# Reshaping a nanobody interface with deoxycytidine triphosphate deaminase

The starting design is a 120-residue nanobody modelled against a bacterial deoxycytidine triphosphate deaminase, which it meets with all three CDRs and part of its framework. All structures and binding changes described here are computed, and none has been measured.

Target sequence: MKTDSTELSSPTGIYSDREIAAALADGHIVCDPAPARINGSSVDVTLGYYFYRAGSQGKERLFNPFDETDVRRYFGEYKIAKPWHEVRRRIANQSVAGIDSIKGINDDHPVIVLRPNERILAHTHEFIGILPPGTTSMQARSTTGRIGISACYCAGWGDPGYINRWTMEVHNLNENEYIVLPVGYRIAQIVFSATGPVATEYAKASGNYQANISADLAAVKAAWRPWMLLPRAYASPVELPQPVAGLSEGLL

Starting binder: EVQLVESGGGLVQAGGSLRLSCAASGFTVSSYEMTWYRQAPGKEREWVAAIEADGEIFYADSVKGRFTISRDNSKNTVYLQMNSLKPEDTAVYYCNVTILGDGGEPKQYWGQGTQVTVSS

Backbone model:
Amino acid sequence: MKTDSTELSSPTGIYSDREIAAALADGHIVCDPAPARINGSSVDVTLGYYFYRAGSQGKERLFNPFDETDVRRYFGEYKIAKPWHEVRRRIANQSVAGIDSIKGINDDHPVIVLRPNERILAHTHEFIGILPPGTTSMQARSTTGRIGISACYCAGWGDPGYINRWTMEVHNLNENEYIVLPVGYRIAQIVFSATGPVATEYAKASGNYQANISADLAAVKAAWRPWMLLPRAYASPVELPQPVAGLSEGLL
Amino acid sequence: EVQLVESGGGLVQAGGSLRLSCAASGFTVSSYEMTWYRQAPGKEREWVAAIEADGEIFYADSVKGRFTISRDNSKNTVYLQMNSLKPEDTAVYYCNVTILGDGGEPKQYWGQGTQVTVSS
């Protein structure tokens, strides 16, 4: 016999750790691999293997994100994190490059090196999201921000039914210091919130929404590619604003 | 299918030169970082040189100034020109690439290796 003193009701706000755990168990929230850490009202997400360096491919002073060819020129080919013992000799500063080990990072552990003031495109290792109803938001972790790294600008919103690796704009705000981040570092966190019914058909657009969550996730993982990190402003037409009544008639 | 085949090893006297080749199939060498490693008997495998997709090149301190990594995109081949060889360079030399694998996980590929022996 079920008692209602221990039974969770449907969430009405931000999901608690108990509500997140229940939603993971019933497949309403997806996180693969399983969460590294569930906090009081969030799930930590970790740094993945793939990344793009911005601006490393050319010396042009103009970047046109509305031109797909220029986006590909600007970001170049994706890169894959390599073990620390291979990467340490690639740091431009010889005094840093002379370090044979870094406390807290094993020589064999894959790393991403952030140059001073560098912004890269990276991703969460986890495929994570929530089925409708519900929505997600990526939030900073205080420790990461105190280190001088921004991992989520203001655009950390995930729509209902969006289940994927999240793109992150990882920025080393330190002016003079390189930062070495190991793959698997808990770089950000995801907050889950209740919503009312939505008109969005993200799961139906995939064609696998009604099957089961394992089949939908398998398809998402099979389709995922590192170039999905790249911006796609060129794929959306730029529309002129509608004229304000009276302003286009020469009154200004 | 991804494959890497090293060639060009052999016996050479100290101070001599060899050019190693790594012929690749199943992927385009200019799209990925290509790396040379070596392993001497009784030692751990050692990173030697790398060329990134954008053409940036890196060397281990022990070979800098003596070895040159390059690639020929038309032959889908990476080279390691080894000059001023020392007995300490004696090892099996391996070519390596890491590529996107199934499920979005990276996968490493290695060649069989080519023996380089430097006599004193």

Residues are numbered sequentially along each chain, without an antibody numbering scheme. The binder's acidic E33 (CDR1), E52 and D54 (CDR2) form salt bridges in a basic patch made by target K79 and R90, and binder F58 rests against R90. Framework residues Y37 and W47 lie on the target helix bearing E86 and R89. Binder Y32 meets target Y78, while CDR3 covers the target's loop residues Y49, Y50 and I80 and reaches R165.

Each round alters the parent, meaning the best design so far.

## Round 1: E52->A

Upon E52->A in CDR2, the complex is predicted to form less readily. The glutamate bridges target K79 and R90, whereas alanine is short, uncharged and makes no lasting contact. Two contacts elsewhere also go, including the hydrogen bond from binder Y32 to target Y78. The basic patch appears to need its counter-charge, and E52 stays.

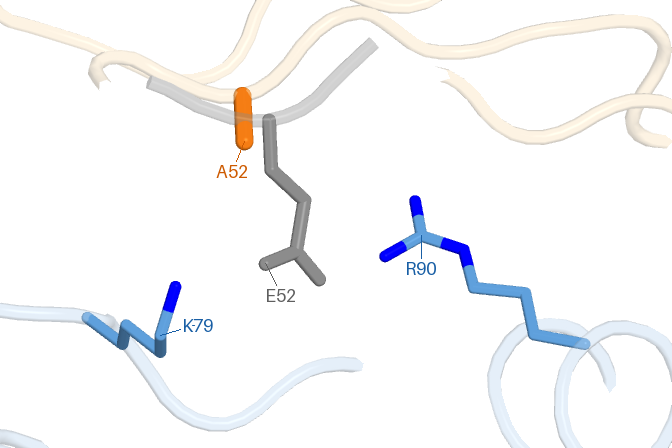
E52->A beside target K79 and R90, with the old side chain gray, the new one orange and target residues blue. Dashes in these pictures mark polar contacts in a single prediction; some don't hold up in repeat predictions, and the text doesn't count them.

## Round 2: F58->G/G101->L

As a result of F58->G/G101->L, in CDR2 and CDR3 respectively, predicted affinity falls sharply. In the parent, F58 lies against target R90 and G101 only grazes target Y50. The variant cannot be placed reliably on the target. Either removing the ring or enlarging the glycine could be responsible, and neither replacement is kept.

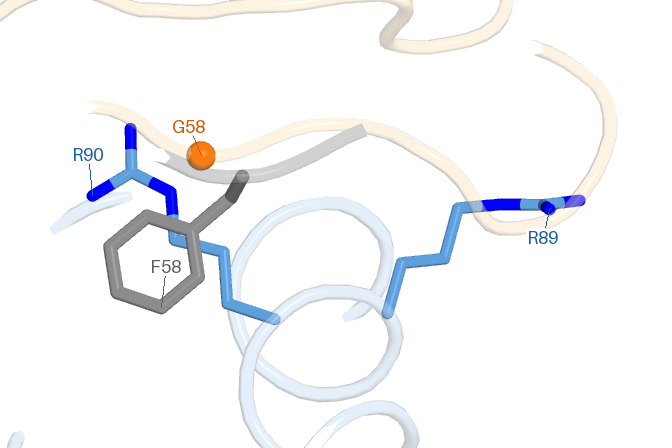
F58->G near target R89 and R90.

## Round 3: G101->V

For G101->V alone, the prediction is much weaker binding than the parent's. Again no dependable bound structure emerges. The glycine's faint contact with target Y50 hardly explains this, but glycine permits backbone angles that branched valine resists, and CDR3 may need them. G101 stays.

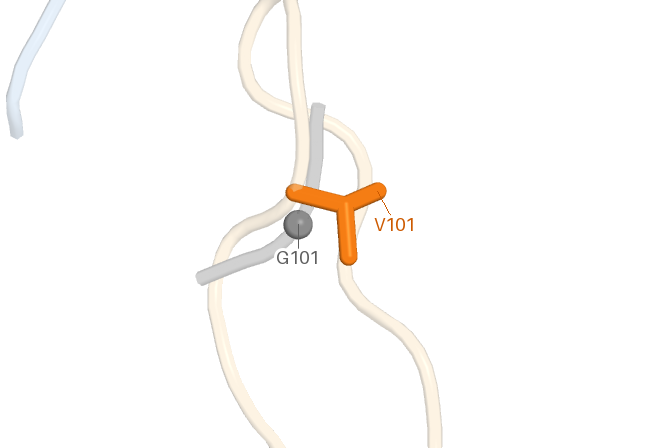
G101->V, with no target residue close enough to draw.

## Round 4: N96->G

Carrying N96->G at the base of CDR3, the binder is essentially unchanged in predicted binding. The asparagine brushes target K82, and glycine gives up even that. Elsewhere binder E56 pairs with target R115, and the backbone of binder Y59 hydrogen-bonds to target N93, without net benefit. The parent is retained.

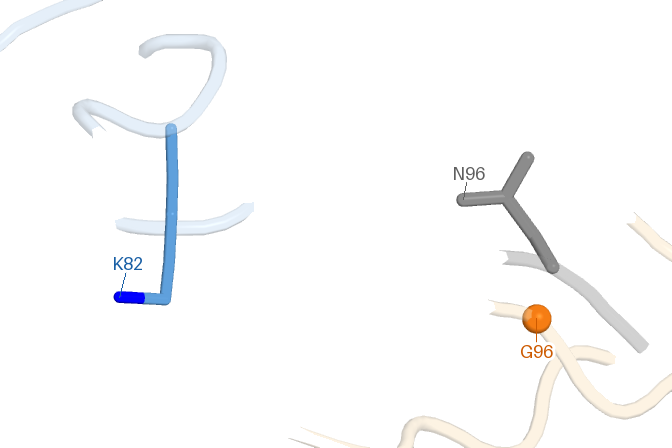
N96->G near target K82.

## Round 5: Y32->F

Upon Y32->F in CDR1, the modelled complex forms about as readily as before. Phenylalanine lacks the hydroxyl and loses the hydrogen bond to target Y78, but its ring still sits against that residue. The hydrogen bond therefore seems dispensable. With nothing gained, Y32 stays.

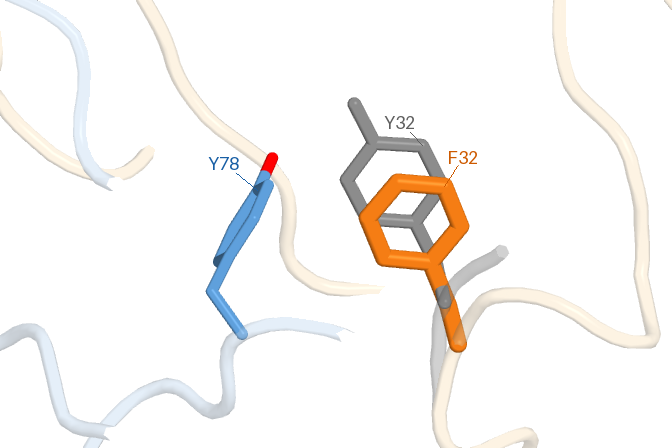
Y32->F against target Y78.

## Round 6: G104->E

With G104->E in CDR3, computed affinity decreases greatly. The glycine backbone hydrogen-bonds to target Y50 and R165. Glutamate instead leans on R165 and pairs with target K221, while both backbone bonds, the neighbouring salt bridge from binder E105 to R165 and the Y32 hydrogen bond disappear. One new ion pair apparently cannot replace a closely fitted loop, so G104 stays.

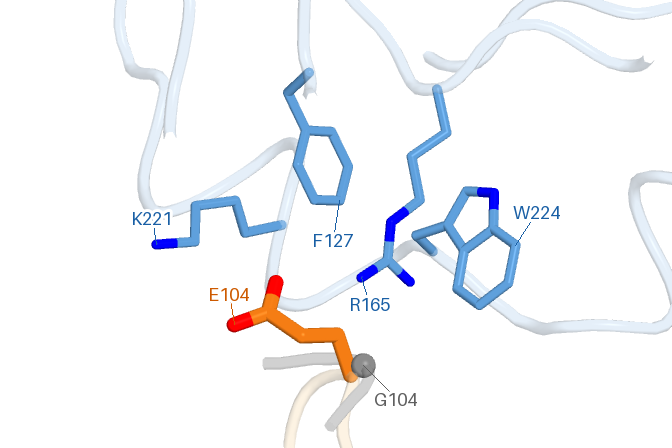
G104->E among target F127, R165, K221 and W224.

## Round 7: E105->G

The prediction for E105->G, next along CDR3, is binding far below the parent's. The salt bridge to target R165 gives way to glancing contacts with Y50 and R165. Binder L100 also leaves target P226, G104 loses its bond to Y50, and Y32 loses its bond to Y78. This spread suggests that E105 anchors the loop, and it is retained.

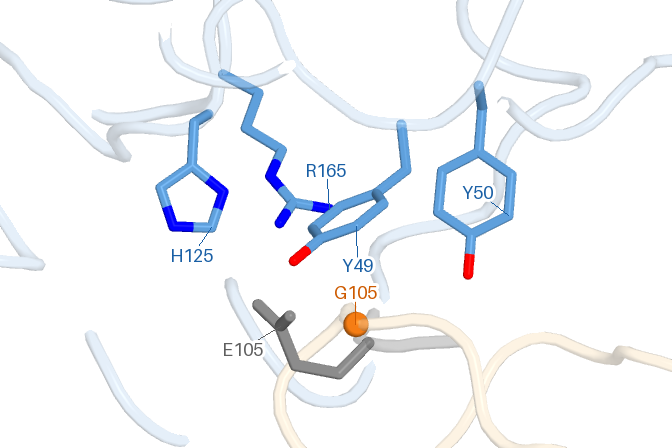
E105->G near target Y49, Y50, H125 and R165.

## Round 8: F58->W

Carrying F58->W in CDR2, the binder improves in predicted binding. Tryptophan keeps the contact with target R90 and extends to target Q94. Its broad, electron-rich ring suits an arginine side chain, which probably accounts for the gain. This variant becomes the parent.

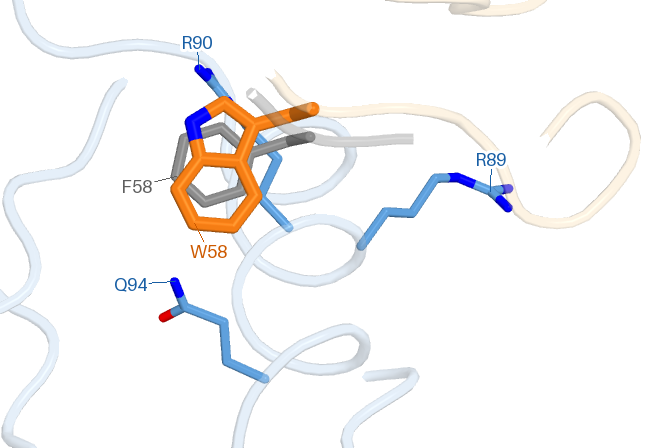
F58->W beside target R89, R90 and Q94.

## Round 9: E33->F

Upon E33->F in CDR1, the complex is expected to form far less readily. E33 sits near the like-charged target E86, but it also forms a salt bridge with R90. With phenylalanine, the model finds no convincing placement. Lost charge pairing, added bulk or both likely outweigh any relief from repulsion, so E33 stays.

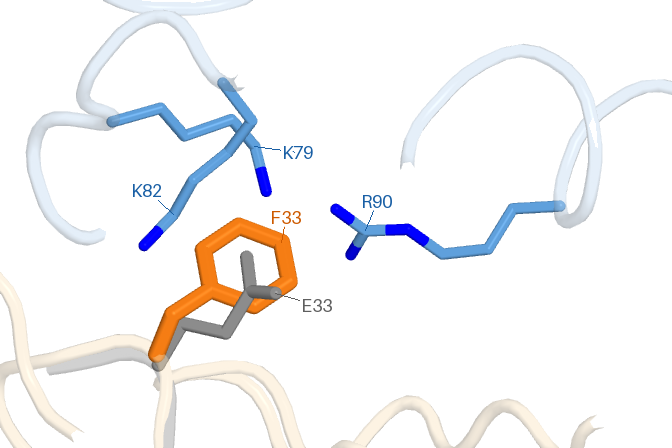
E33->F laid onto the parent's pose, near target K79, K82 and R90.

## Round 10: L100->M/P106->Y

As a result of L100->M/P106->Y, both in CDR3, predicted affinity drops steeply. In the parent, L100 contacts target Y50, R225 and P226, and P106 nestles against Y49 and Y50. The variant's binding mode is too uncertain to assign contacts. Tyrosine adds bulk and removes proline's backbone constraint, but its effect cannot be separated from methionine's. Both are discarded.

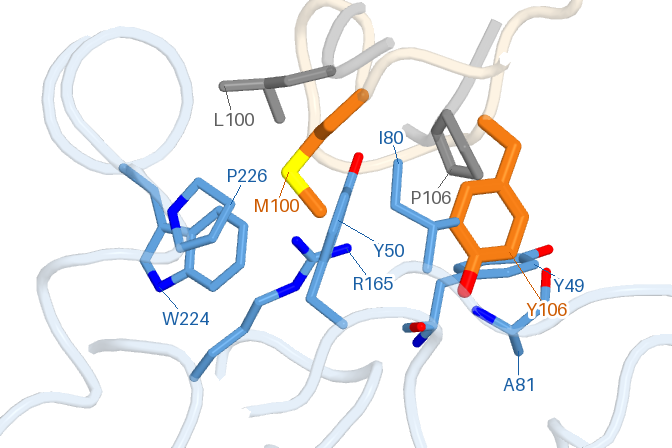
L100->M/P106->Y laid onto the parent's pose, near target Y49, Y50, I80 and P226.

## Round 11: L100->F/P106->Y

For L100->F/P106->Y, binding is again computed to be much weaker than the parent's. The same CDR3 contacts around target Y50 are at stake, and no reliable arrangement replaces them. P106->Y is common to both rounds and is thus a plausible cause, although it is never tested alone. The parent stands.

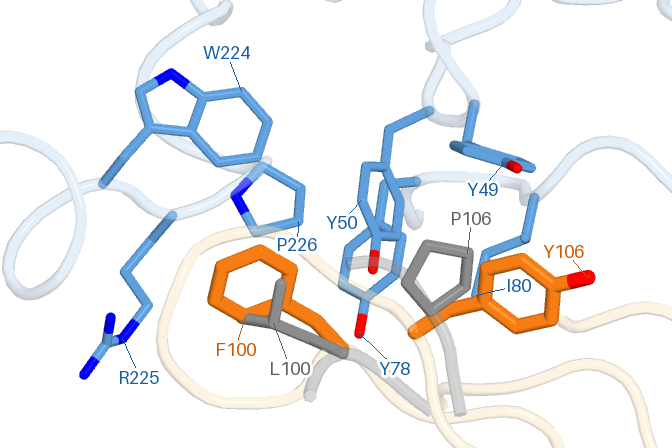
L100->F/P106->Y near target Y49, Y50, Y78, I80 and P226.

## Round 12: Y32->F/G101->S

Carrying Y32->F/G101->S, the binder is severely impaired in predicted binding. In CDR1, F32 keeps its ring on target Y78 without the hydrogen bond. In CDR3, S101 loses the glycine's light touch on Y50. Since Y32->F alone was neutral in an earlier parent, suspicion falls on the serine, small as it is. Neither is kept.

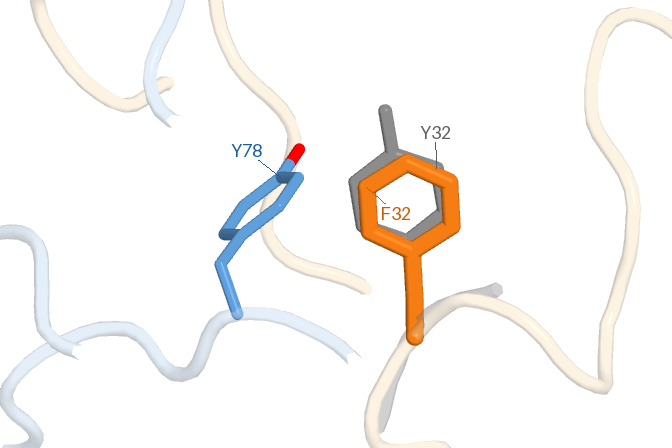
Y32->F beside target Y78.

## Round 13: G101->N

Upon G101->N, the modelled complex forms much less readily. The slight contact with target Y50 gives way to an unresolved binding mode. Polar asparagine fares like hydrophobic valine, which points toward loop geometry and away from side-chain polarity. G101 stays.

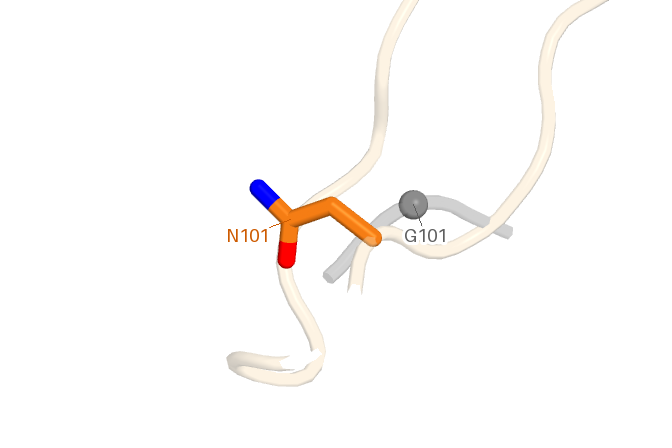
G101->N, with no target residue within drawing range.

## Round 14: G101->V

With G101->V, now in the W58 parent, predicted affinity again decreases greatly. Valine makes no persistent contact where glycine skimmed target Y50. So small a contact change does not explain the result, which again suggests that CDR3 needs glycine to take its shape. The parent is unchanged.

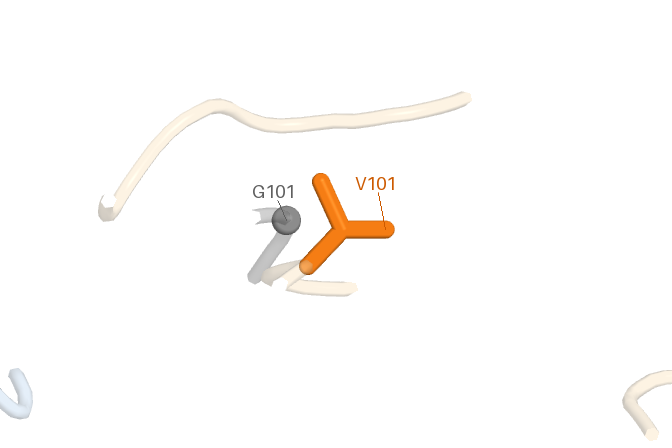
G101->V, shown without target residues because none is close enough.

## Round 15: Q108->R

The prediction for Q108->R, late in CDR3, is stronger binding than the parent's. Glutamine has no stable partner, whereas the longer, positive arginine forms a salt bridge with target E86. That attraction seems to outweigh the nearby positive charge of target K82. Binder E56 also pairs with target R115, though this pair appeared without benefit in round 4. R108 is carried forward.

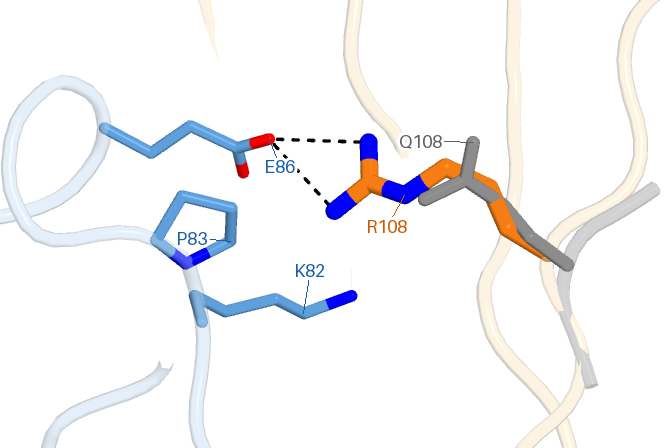
Q108->R near target K82, P83 and E86.

## Round 16: A53->S/L100->P

Carrying A53->S/L100->P, the binder gains in predicted binding. In CDR2, serine rests on target E77 as alanine did. In CDR3, proline keeps the contact with target Y50 and exchanges P226 for Y78. Binder Y32 now also reaches target I80, while G104 loses its backbone bond to R165. Proline may stiffen the loop against the tyrosines, but neither replacement is tested separately. Both enter the parent.

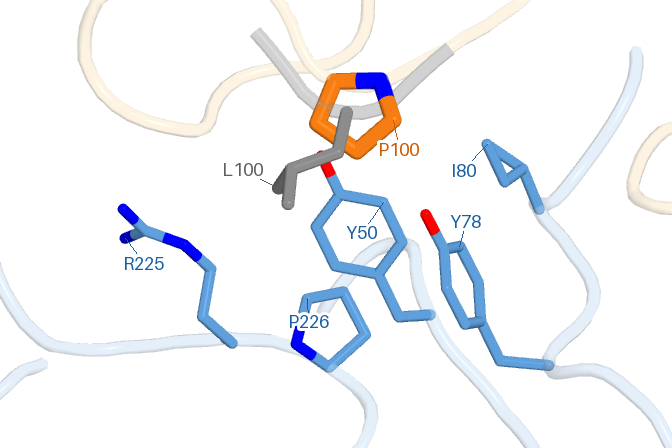
L100->P among target Y50, Y78, I80, R225 and P226.

## Round 17: E52->W/W58->E

Upon E52->W/W58->E in CDR2, the complex is predicted to form far less readily. W52 only skims target K79 and R90, where glutamate formed salt bridges, and E58 scarcely reaches R90, where tryptophan lay against it. The binder shifts, bringing its W47 onto R90 and its G103 backbone to R165, but pulling Y32 off Y78 and I80. The swap preserves composition and net charge, so placement evidently matters. It is not kept.

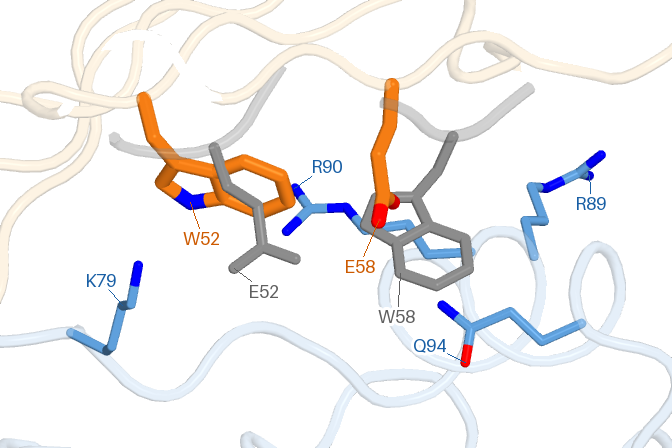
E52->W/W58->E near target K79, R89, R90 and Q94.

## What the target asks of a binder

The best design overall carries A53->S/F58->W/L100->P/Q108->R and is predicted to bind far better than the start, with a confidently modelled interface.

Final binder: EVQLVESGGGLVQAGGSLRLSCAASGFTVSSYEMTWYRQAPGKEREWVAAIESDGEIWYADSVKGRFTISRDNSKNTVYLQMNSLKPEDTAVYYCNVTIPGDGGEPKRYWGQGTQVTVSS

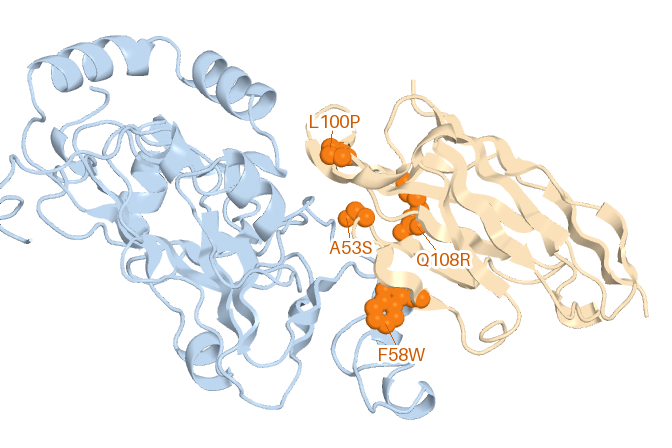
The final complex, with the target pale blue, the binder pale orange and side chains that differ from the start as orange spheres.

The predictions favor charges matched locally. Target K79, K82 and R90 are served by acids at binder positions 33, 52 and 54, and target R165 by glutamate at 105. Target E86 suits arginine at binder position 108, alongside the untested framework contacts from Y37 and W47. A broad aromatic ring at binder position 58 suits target R90.

On the target's Y49, Y50, Y78 and I80, the favored binder presents an aromatic ring at 32, whose hydroxyl appears optional, and compact prolines at 100 and 106. The evidence for P100 comes only together with S53, and that for P106 only from paired replacements.

The predictions argue against adding side chains at binder G101 or G104, removing the acids at 33, 52 or 105, enlarging 100 and 106 together, and swapping the acid and ring at 52 and 58.